# An antibody Fv against the rhodanese domain of a tRNA sulfurtransferase

The starting design was an antibody Fv seated on the rhodanese domain of the *Edwardsiella ictaluri* tRNA sulfurtransferase.

Target: LAEGDVVLDIRAPDEQEAKPLQLADSEVICLPFYKLANAFGDLDQVRRYVLYCDRGVMSRLQALYLREQGYDNVRVYRP

Starting design: VH: EVKLVESGPELKKPGETVKISCKASGFTFTSFDINWVKQAPGKGLKWMGWIYAGLGIQTYADDFKGRFAFSLETSASTAYLQINNLKNEDTATYFCARINVNSQSFAYWGQGTTLTVSS VL: DIVMTQAPATLSVTPGDRVSLSCRASQSIGKYLYWYQQKSHESPRLLLKYASTLESGIPSRFSGSGSGSDFTLTINSVEPEDVGMYYCQNFRFERYTFGGGTKLEIK

A model of the two together, with the target as the first chain:
């Protein structure tokens, strides 16, 4: 994670609550995967977003979709 | 300009049903949750839950599971709050609200709908 | 759910006073704390986000501090137009909780 990156926790709210994401030095926005494609354009586009989910499968699918839509400020969280 | 315009005041009797509307404009309706907030006379704000206009997924606060139902009319960019089997304690102003996704705060509010339930 | 407790319930002040309003969360919420002002017969208005960041268009006399579970809203020099209710609010896991509110009034 680079300084200024924003982590998007794209897990469902139940998953977020059961295993809260704890990142001391990063801003975290909770934005479940089923809302992500519709809402991504309303995020501050000068910032970079790193998608998080437990296994990375949904994160990779969503990142690919967003890049196909023309967004280049999104990548997948790599622990 | 983001706007949320609610339906007018309601006078009801216990046991009846009310349906309050919240018409949205100035944003893509299907991209956001519509949140509902209750404020009883002289009391504080109480979050009731939200409905996601993109898929109709909804969440209710614990105190509002039961007689309260959220719904949508997507073609009219309108969210609804329905309250069944009305009780005197349902007397309140009901606001709809939308978040700013960057701050995750309630940046946009409807004007409120006053509901009075009395026999 | 998290319980948000505000104090005092009512604050009576003179214009020009520096005032502080308290908000306490039942568990740590980091800085996911927001402050709203609600004037009589109006919808709430967002004042501060992330505990201390001033919302655009809000006068600089408003400021916020705190993190974890104890938060403070400060009005550096109260103006008559500041009369109203002030609510703190937490957001976590797409659920929201408001505090009970503090009424600010002019003597």
């Amino acid at each position: 994670l680079a300084e200024g990156d924003v982590v998007l926790d794209i897990r469902a709210p139940d998953e977020q609550e059961a295993k809260p994401l704890q990142l001391a030095d990063s801003e975290v926005i909770c934005l479940p995967f089923y809302k992500l494609a519709n809402a991504f354009g309303d995020l501050d586009q000068v910032r970079r977003y790193v998608l998080y989910c437990d296994r990375g499968v949904m994160s990779r699918l969503q990142a690919l979709y967003l890049r196909e839509q023309g967004y280049d400020n999104v990548r997948v969280y790599r622990p | 300009e983001v706007k949320l315009v609610e339906s007018g005041p309601e006078l009801k009797k216990p046991g009846e049903t009310v349906k309050i509307s919240c018409k949205a404009s100035g944003f893509t309706f299907t991209s956001f949750d519509i949140n509902w907030v209750k404020q009883a006379p002289g009391k504080g704000l109480k979050w009731m839950g939200w409905i996601y206009a993109g898929l109709g997924i909804q969440t209710y606060a614990d105190d509002f599971k039961g007689r309260f139902a959220f719904s949508l009319e997507t073609s009219a960019s309108t969210a609804y709050l329905q309250i069944n089997n009305l009780k005197n304690e349902d007397t309140a102003t009901y606001f709809c609200a939308r978040i700013n996704v960057n701050s995750q705060s309630f940046a946009y509010w409807g004007q409120g709908t006053t509901l009075t339930v009395s026999s | 759910d998290i319980v948000m407790t505000q104090a005092p319930a009512t604050l009576s002040v003179t214009p020009g006073d520096r005032v502080s309003l308290s908000c306490r969360a039942s568990q740590s919420i980091g800085k996911y704390l927001y402050w709203y002002q609600q004037k009589s017969h109006e919808s709430p208005r967002l004042l501060l986000k992330y505990a201390s960041t001033l919302e655009s268009g809000i006068p600089s006399r408003f400021s916020g501090s705190g993190s974890g579970s104890d938060f403070t809203l400060t009005i550096n020099s109260v103006e008559p137009e500041d009369v109203g209710m002030y609510y703190c609010q937490n957001f976590r896991f797409e659920r929201y909780t408001f505090g009970g509110g503090t009424k600010l009034e002019i003597k």

All structures and binding effects described here were calculated, and none was measured. Heavy- and light-chain residues carry the prefixes H: and L:, target residues carry none, and numbering is sequential along each chain.

CDR-H1 and CDR-H2 met the helical residues Y34, K35 and N38. CDR-H3 stretched from D42–D44 to the strand V28–C30, which CDR-L1 also touched, while CDR-L3 covered P13, Q16, E17, P20 and P32. Each variant was built on the current lead, initially this design.

## L:F93K

L:F93, in CDR-L3, rested against Q16, E17 and P20. The lysine variant was predicted to be a weaker binder than the starting design, and its placement was uncertain. A flexible, charged chain probably replaced the broad ring poorly, even with acidic E17 nearby.

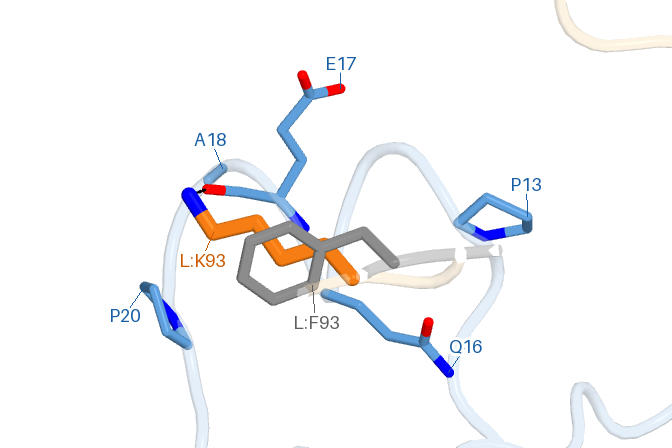
L:F93K beside Q16, E17 and P20, with the old side chain gray, the new one orange and target residues blue. Here and below, any dashes link polar atoms that lie close in one sampled model; the text follows the consensus of the predictions, so the two can differ.

## H:V101L

H:V101, in CDR-H3, lay against D42 and L43. With leucine, the modelled hold on the target tightened, and this variant became the current lead. The longer side chain also reached A39, suggesting that it filled a nonpolar patch more fully. Next door, H:N102 traded its hydrogen bond to the D42 backbone for one to Y49.

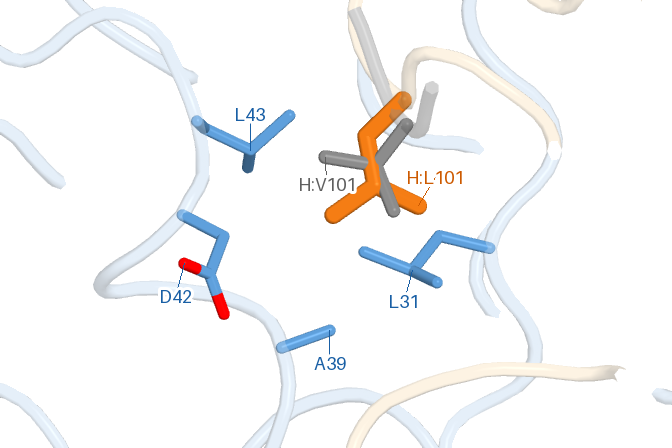
H:V101L among L31, A39, D42 and L43.

## H:F32Y

H:F32, in CDR-H1, leaned on D42. Following the swap to tyrosine, computed binding was essentially unchanged, and the lead stood. Tyrosine added a hydrogen bond to D42, but H:N102 lost its bond to Y49, perhaps offsetting the gain.

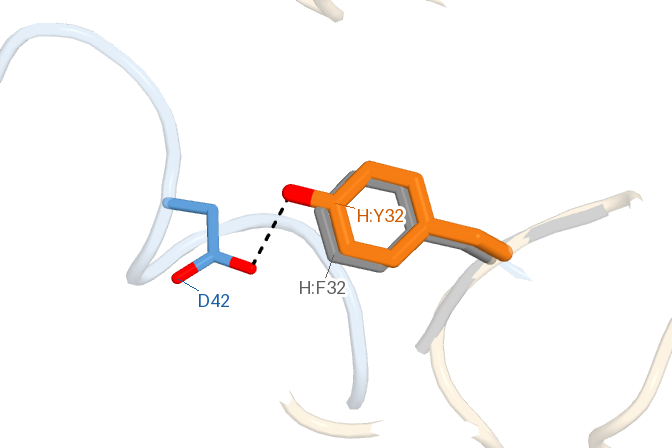
H:F32Y next to D42.

## H:S31D, H:F32D, H:L55Q and L:E94M

H:S31 hydrogen-bonded to the N38 backbone, H:F32 touched D42, H:L55 lay on Y34, and L:E94 touched P32 and paired with K35. The fourfold variant ended up binding better in the prediction and took over as lead.

H:D32 now formed a salt bridge with K35, while L:M94 spread across P13, C30 and P32. Plausibly, charge pairing had moved to the heavy chain, freeing position L:94 to cover nonpolar surface. There were apparent costs: H:D31 sat near the like-charged D42, and H:Q55 only grazed Y34. No single swap could be credited.

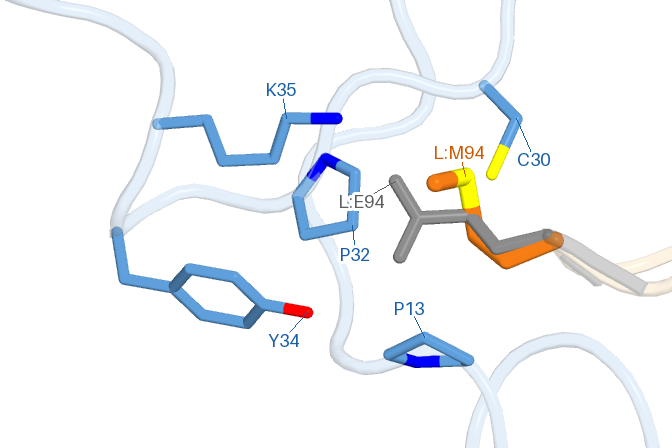
L:E94M with P13, C30, P32 and K35.

## H:D33E

H:D33, in CDR-H1, made a salt bridge with K35. The predicted consequence of glutamate was a large loss, with no reliable docking arrangement. Since the charge was conserved, the extra methylene may have fitted badly beside H:D32, which shared the same lysine.

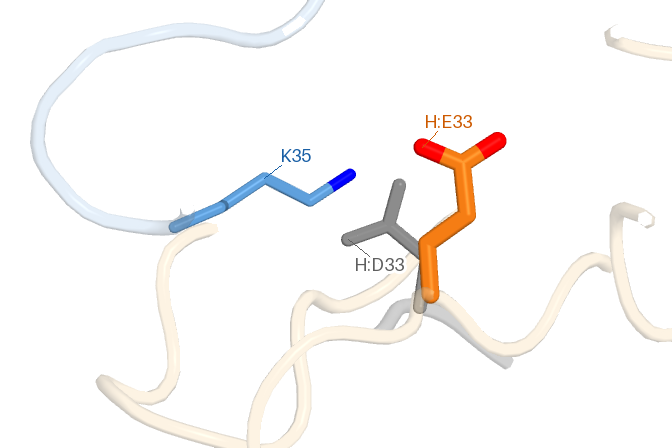
H:D33E near K35, laid onto the earlier design's pose.

## H:Q55D, H:I57W, H:R98Y and L:F93L

H:Q55 grazed Y34, H:I57 rested on it, H:R98 paired with D42, and L:F93 covered Q16, E17 and P20. This variant was computed to be a far weaker binder than the current lead and could not be placed with confidence. Loss of the salt bridge, loss of the ring or crowding by tryptophan could each have contributed.

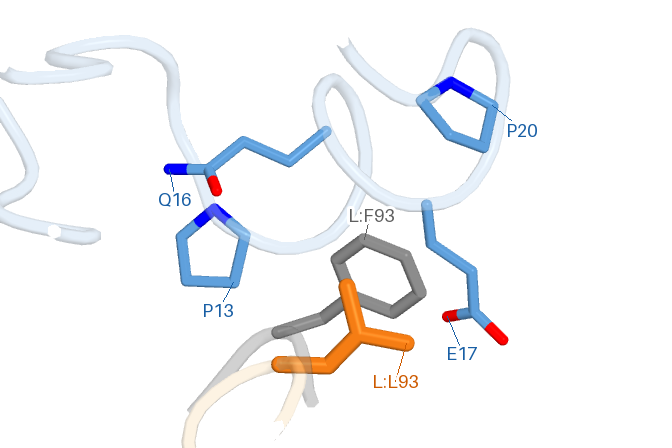
L:F93L by Q16, E17 and P20, superimposed on the earlier design's pose.

## H:N102S and L:Y32N

H:N102 hydrogen-bonded to the backbone of D42 and D44, and L:Y32, in CDR-L1, to that of V28. With both swaps, the predicted hold loosened sharply and the pose became uncertain. The replacements were polar but shorter, and may have fallen short of those backbone groups.

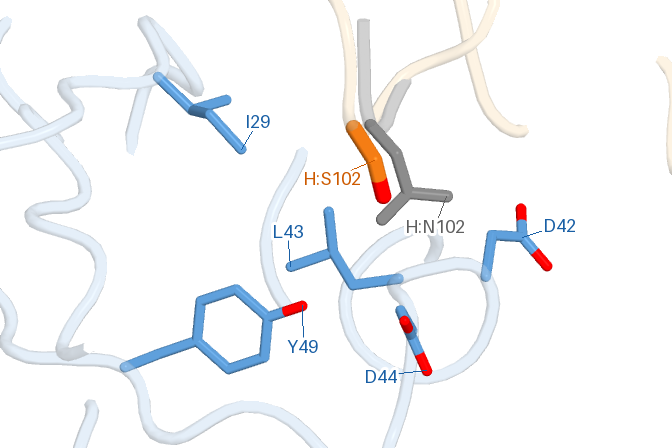
H:N102S facing D42, L43 and D44.

## H:Y52H, H:L101N, L:Y50R and L:R92K

H:Y52 lay against Y34 and K35 and hydrogen-bonded to N38, while H:L101 touched L31, A39 and L43. L:Y50 only brushed E27 and I29, as L:R92 did P20. Following these swaps, the complex showed severely impaired binding in the model, with no dependable pose. Shrinking the tyrosine at H:52 and putting an amide on a nonpolar patch were plausible causes, though neither was isolated.

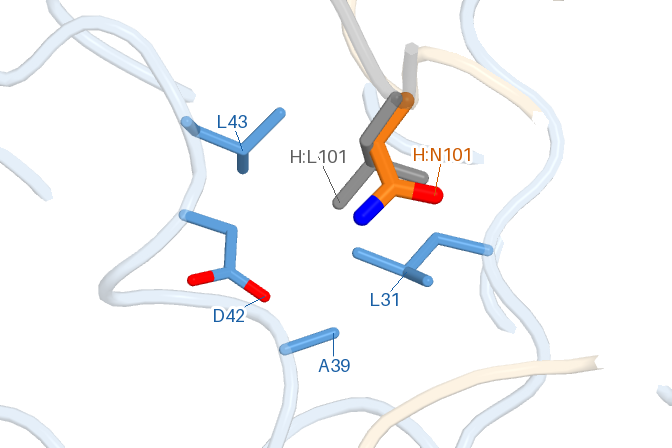
H:L101N with L31, A39 and L43, overlaid on the earlier design's pose.

## H:Q55L and L:M94D

H:Q55 skimmed Y34, and L:M94 covered P13, C30 and P32. The variant was predicted to bind far worse, and its position was unresolved. Leucine had occupied H:55 in earlier leads, so suspicion fell on the aspartate. It was shorter than either methionine or the original glutamate, and probably set a charge against nonpolar surface.

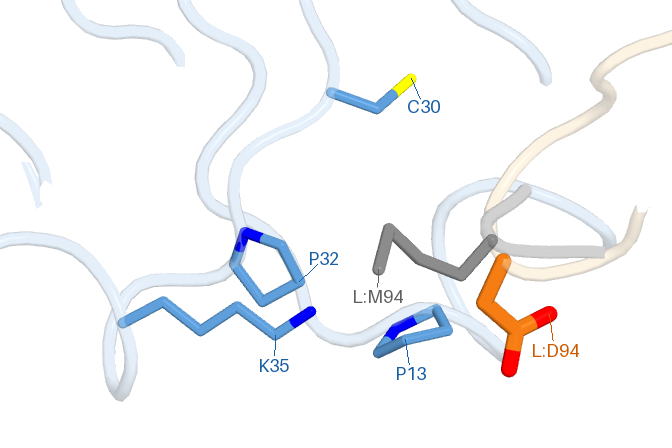
L:M94D beside P13, C30, P32 and K35.

## H:T30N and H:G54A

H:T30 hydrogen-bonded through its backbone to N38, which H:G54 scarcely reached. The computed result of the two swaps was a loss of binding. Both positions kept their contacts, although H:D31 no longer rested on N38. The contacts offered little further explanation.

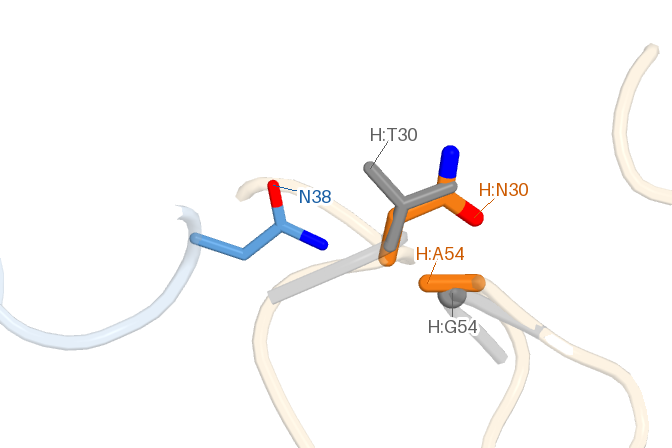
H:T30N and H:G54A around N38.

## H:D32E and L:Y32I

H:D32 paired with K35, and L:Y32 bonded to the V28 backbone. The double variant was a much weaker predicted binder than the current lead. H:E32 lost the salt bridge and lay near D42, apparently exchanging attraction for repulsion, while L:I32 made no stable contact. L:F91 also left C30 and L:M94 left P13, and a new bond from H:Q55 to the Y34 backbone did not compensate.

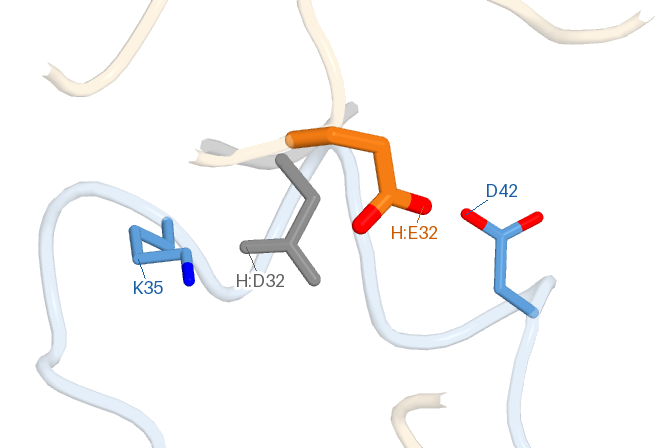
H:D32E with K35 and D42.

## H:S103D and L:F93Y

H:S103, in CDR-H3, had no consistent contact with the target, whereas L:F93 covered Q16, E17 and P20. With these swaps, the modelled hold tightened, and the variant became the current lead. L:Y93 kept the same partners, H:D103 still made no consistent contact, and L:Y50 settled against E27. A hydroxyl-bearing ring may suit this partly polar patch, but an indirect effect of the aspartate was also possible.

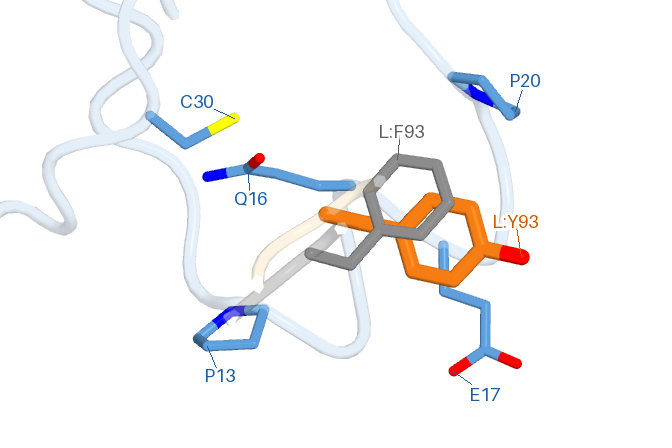
L:F93Y against Q16, E17 and P20.

## H:D33E in the H:D103/L:Y93 background

H:D33 still paired with K35 in the new lead. Following the swap to glutamate, predicted binding was again greatly impaired, and no trustworthy pose emerged. The changes elsewhere had evidently not accommodated the longer acid.

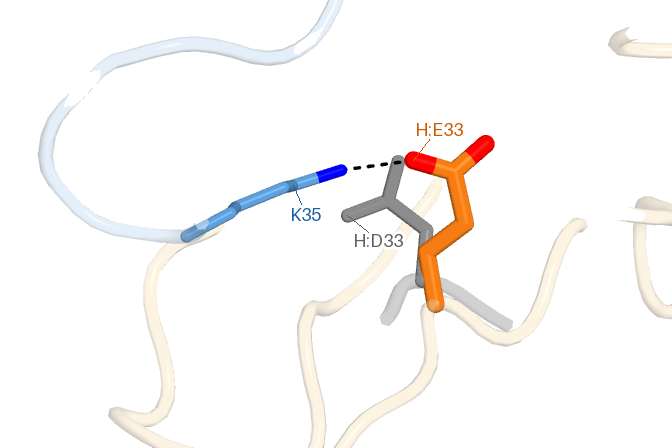
H:D33E next to K35.

## H:D32Y and H:D33E

Both aspartates formed salt bridges with K35. With the pair replaced, the binder was computed to bind worse than the lead, though the drop was smaller than for H:D33E alone. H:E33 did pair with K35, H:Y32 hydrogen-bonded to D42, and H:Q55 bonded to the Y34 backbone. Glutamate thus seemed able to fit once its neighbour no longer shared the lysine, but two aspartates remained preferable.

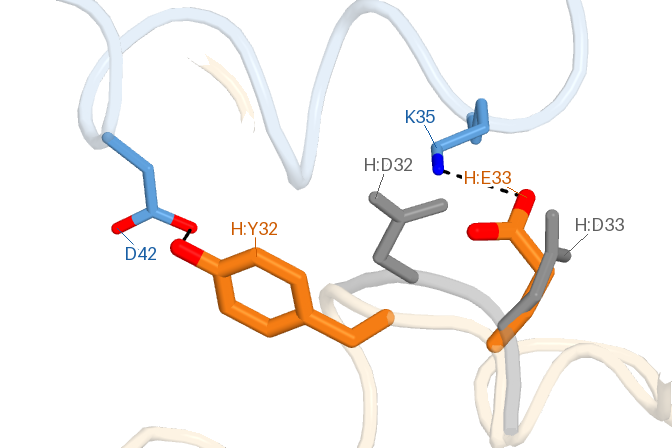
H:D32Y and H:D33E with K35 and D42.

## H:T30I, H:D33E, L:R92I and L:Y93E

H:T30 bonded to N38, H:D33 paired with K35, L:R92 brushed P20 and Q22, and L:Y93 covered Q16, E17 and P20. The predicted effect was a heavy loss, leaving the pose in doubt. H:D33E alone had done similar damage, so the other swaps could not be judged, although an acid near E17 might be repelled.

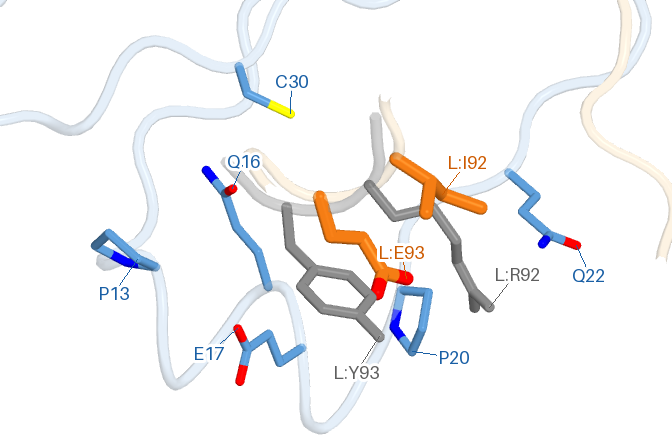
L:Y93E and L:R92I near Q16, E17, P20 and Q22.

## H:N102I

H:N102 bonded to the D42 and D44 backbone and lay against L43 and D44. The isoleucine variant was a far weaker binder in the calculation, without a credible pose. Its side chain could form no hydrogen bonds, which probably left those backbone groups unsatisfied.

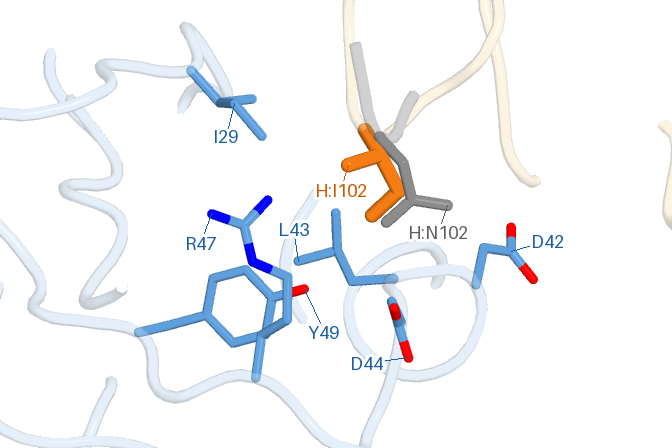
H:N102I by D42, L43 and D44, placed on the earlier design's pose.

## H:N102F

The same asparagine, with its bonds to the D42–D44 loop, was next exchanged for phenylalanine. The predicted hold loosened greatly, and placement was again unreliable. A larger nonpolar surface apparently could not substitute for the amide.

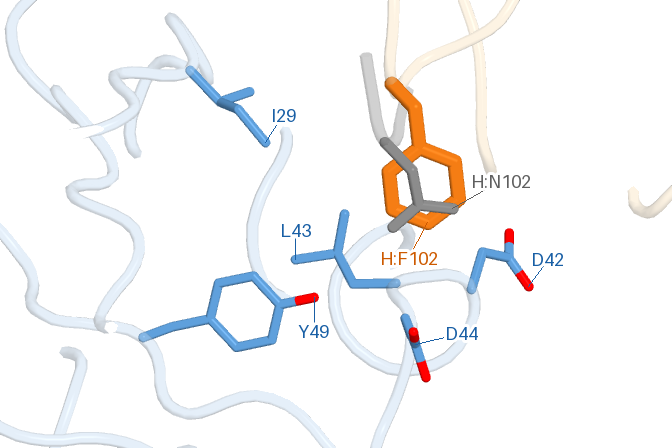
H:N102F with D42, L43, D44 and Y49.

## L:F91P

L:F91, in CDR-L3, touched C30. Following the swap to proline, modelled binding was about the same, and the lead was kept. Proline made no lasting contact and H:Q104 lost its bonds to the V28 and C30 backbone, while H:L101 gained contact with D42. Why these losses cost so little was unclear.

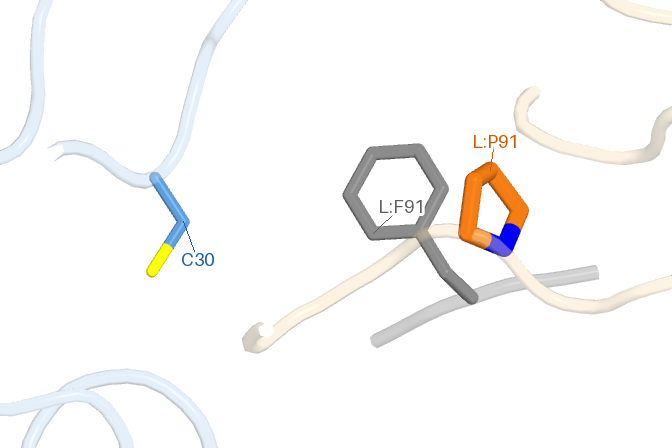
L:F91P beside C30.

## The final design

The best design carried H:S31D, H:F32D, H:L55Q, H:V101L, H:S103D, L:F93Y and L:E94M. It was predicted to bind far better than the starting design, with moderate confidence in its interface.

Final design: VH: EVKLVESGPELKKPGETVKISCKASGFTFTDDDINWVKQAPGKGLKWMGWIYAGQGIQTYADDFKGRFAFSLETSASTAYLQINNLKNEDTATYFCARINLNDQSFAYWGQGTTLTVSS VL: DIVMTQAPATLSVTPGDRVSLSCRASQSIGKYLYWYQQKSHESPRLLLKYASTLESGIPSRFSGSGSGSDFTLTINSVEPEDVGMYYCQNFRYMRYTFGGGTKLEIK

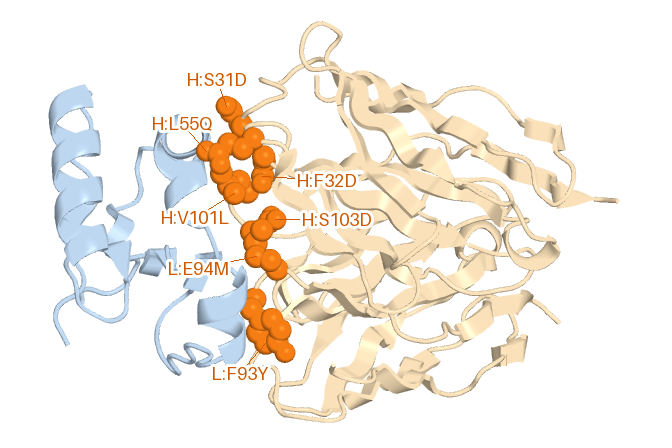
The final complex, with the target pale blue, the binder pale orange and side chains differing from the start as orange spheres.

## What the target wants from a binder

The predictions favored short acids at H:32 and H:33 to pair with K35, and asparagine at H:102 to hydrogen-bond with the backbone of the D42–D44 loop. Around these polar anchors they favored leucine at H:101 over A39 and L43, methionine at L:94 over P13, C30 and P32, and an aromatic ring at L:93 over Q16, E17 and P20. Tyrosines at H:52 and L:32, bonding to N38 and the V28 backbone, appeared worth keeping, although they and L:94 were only changed alongside other positions.

The predictions argued against glutamate at H:33, nonpolar residues at H:102 and lysine at L:93. Less directly, they disfavored glutamate at H:32 and short polar or charged side chains at H:101 and L:94. On this surface, a side chain's reach seemed to matter as much as its charge.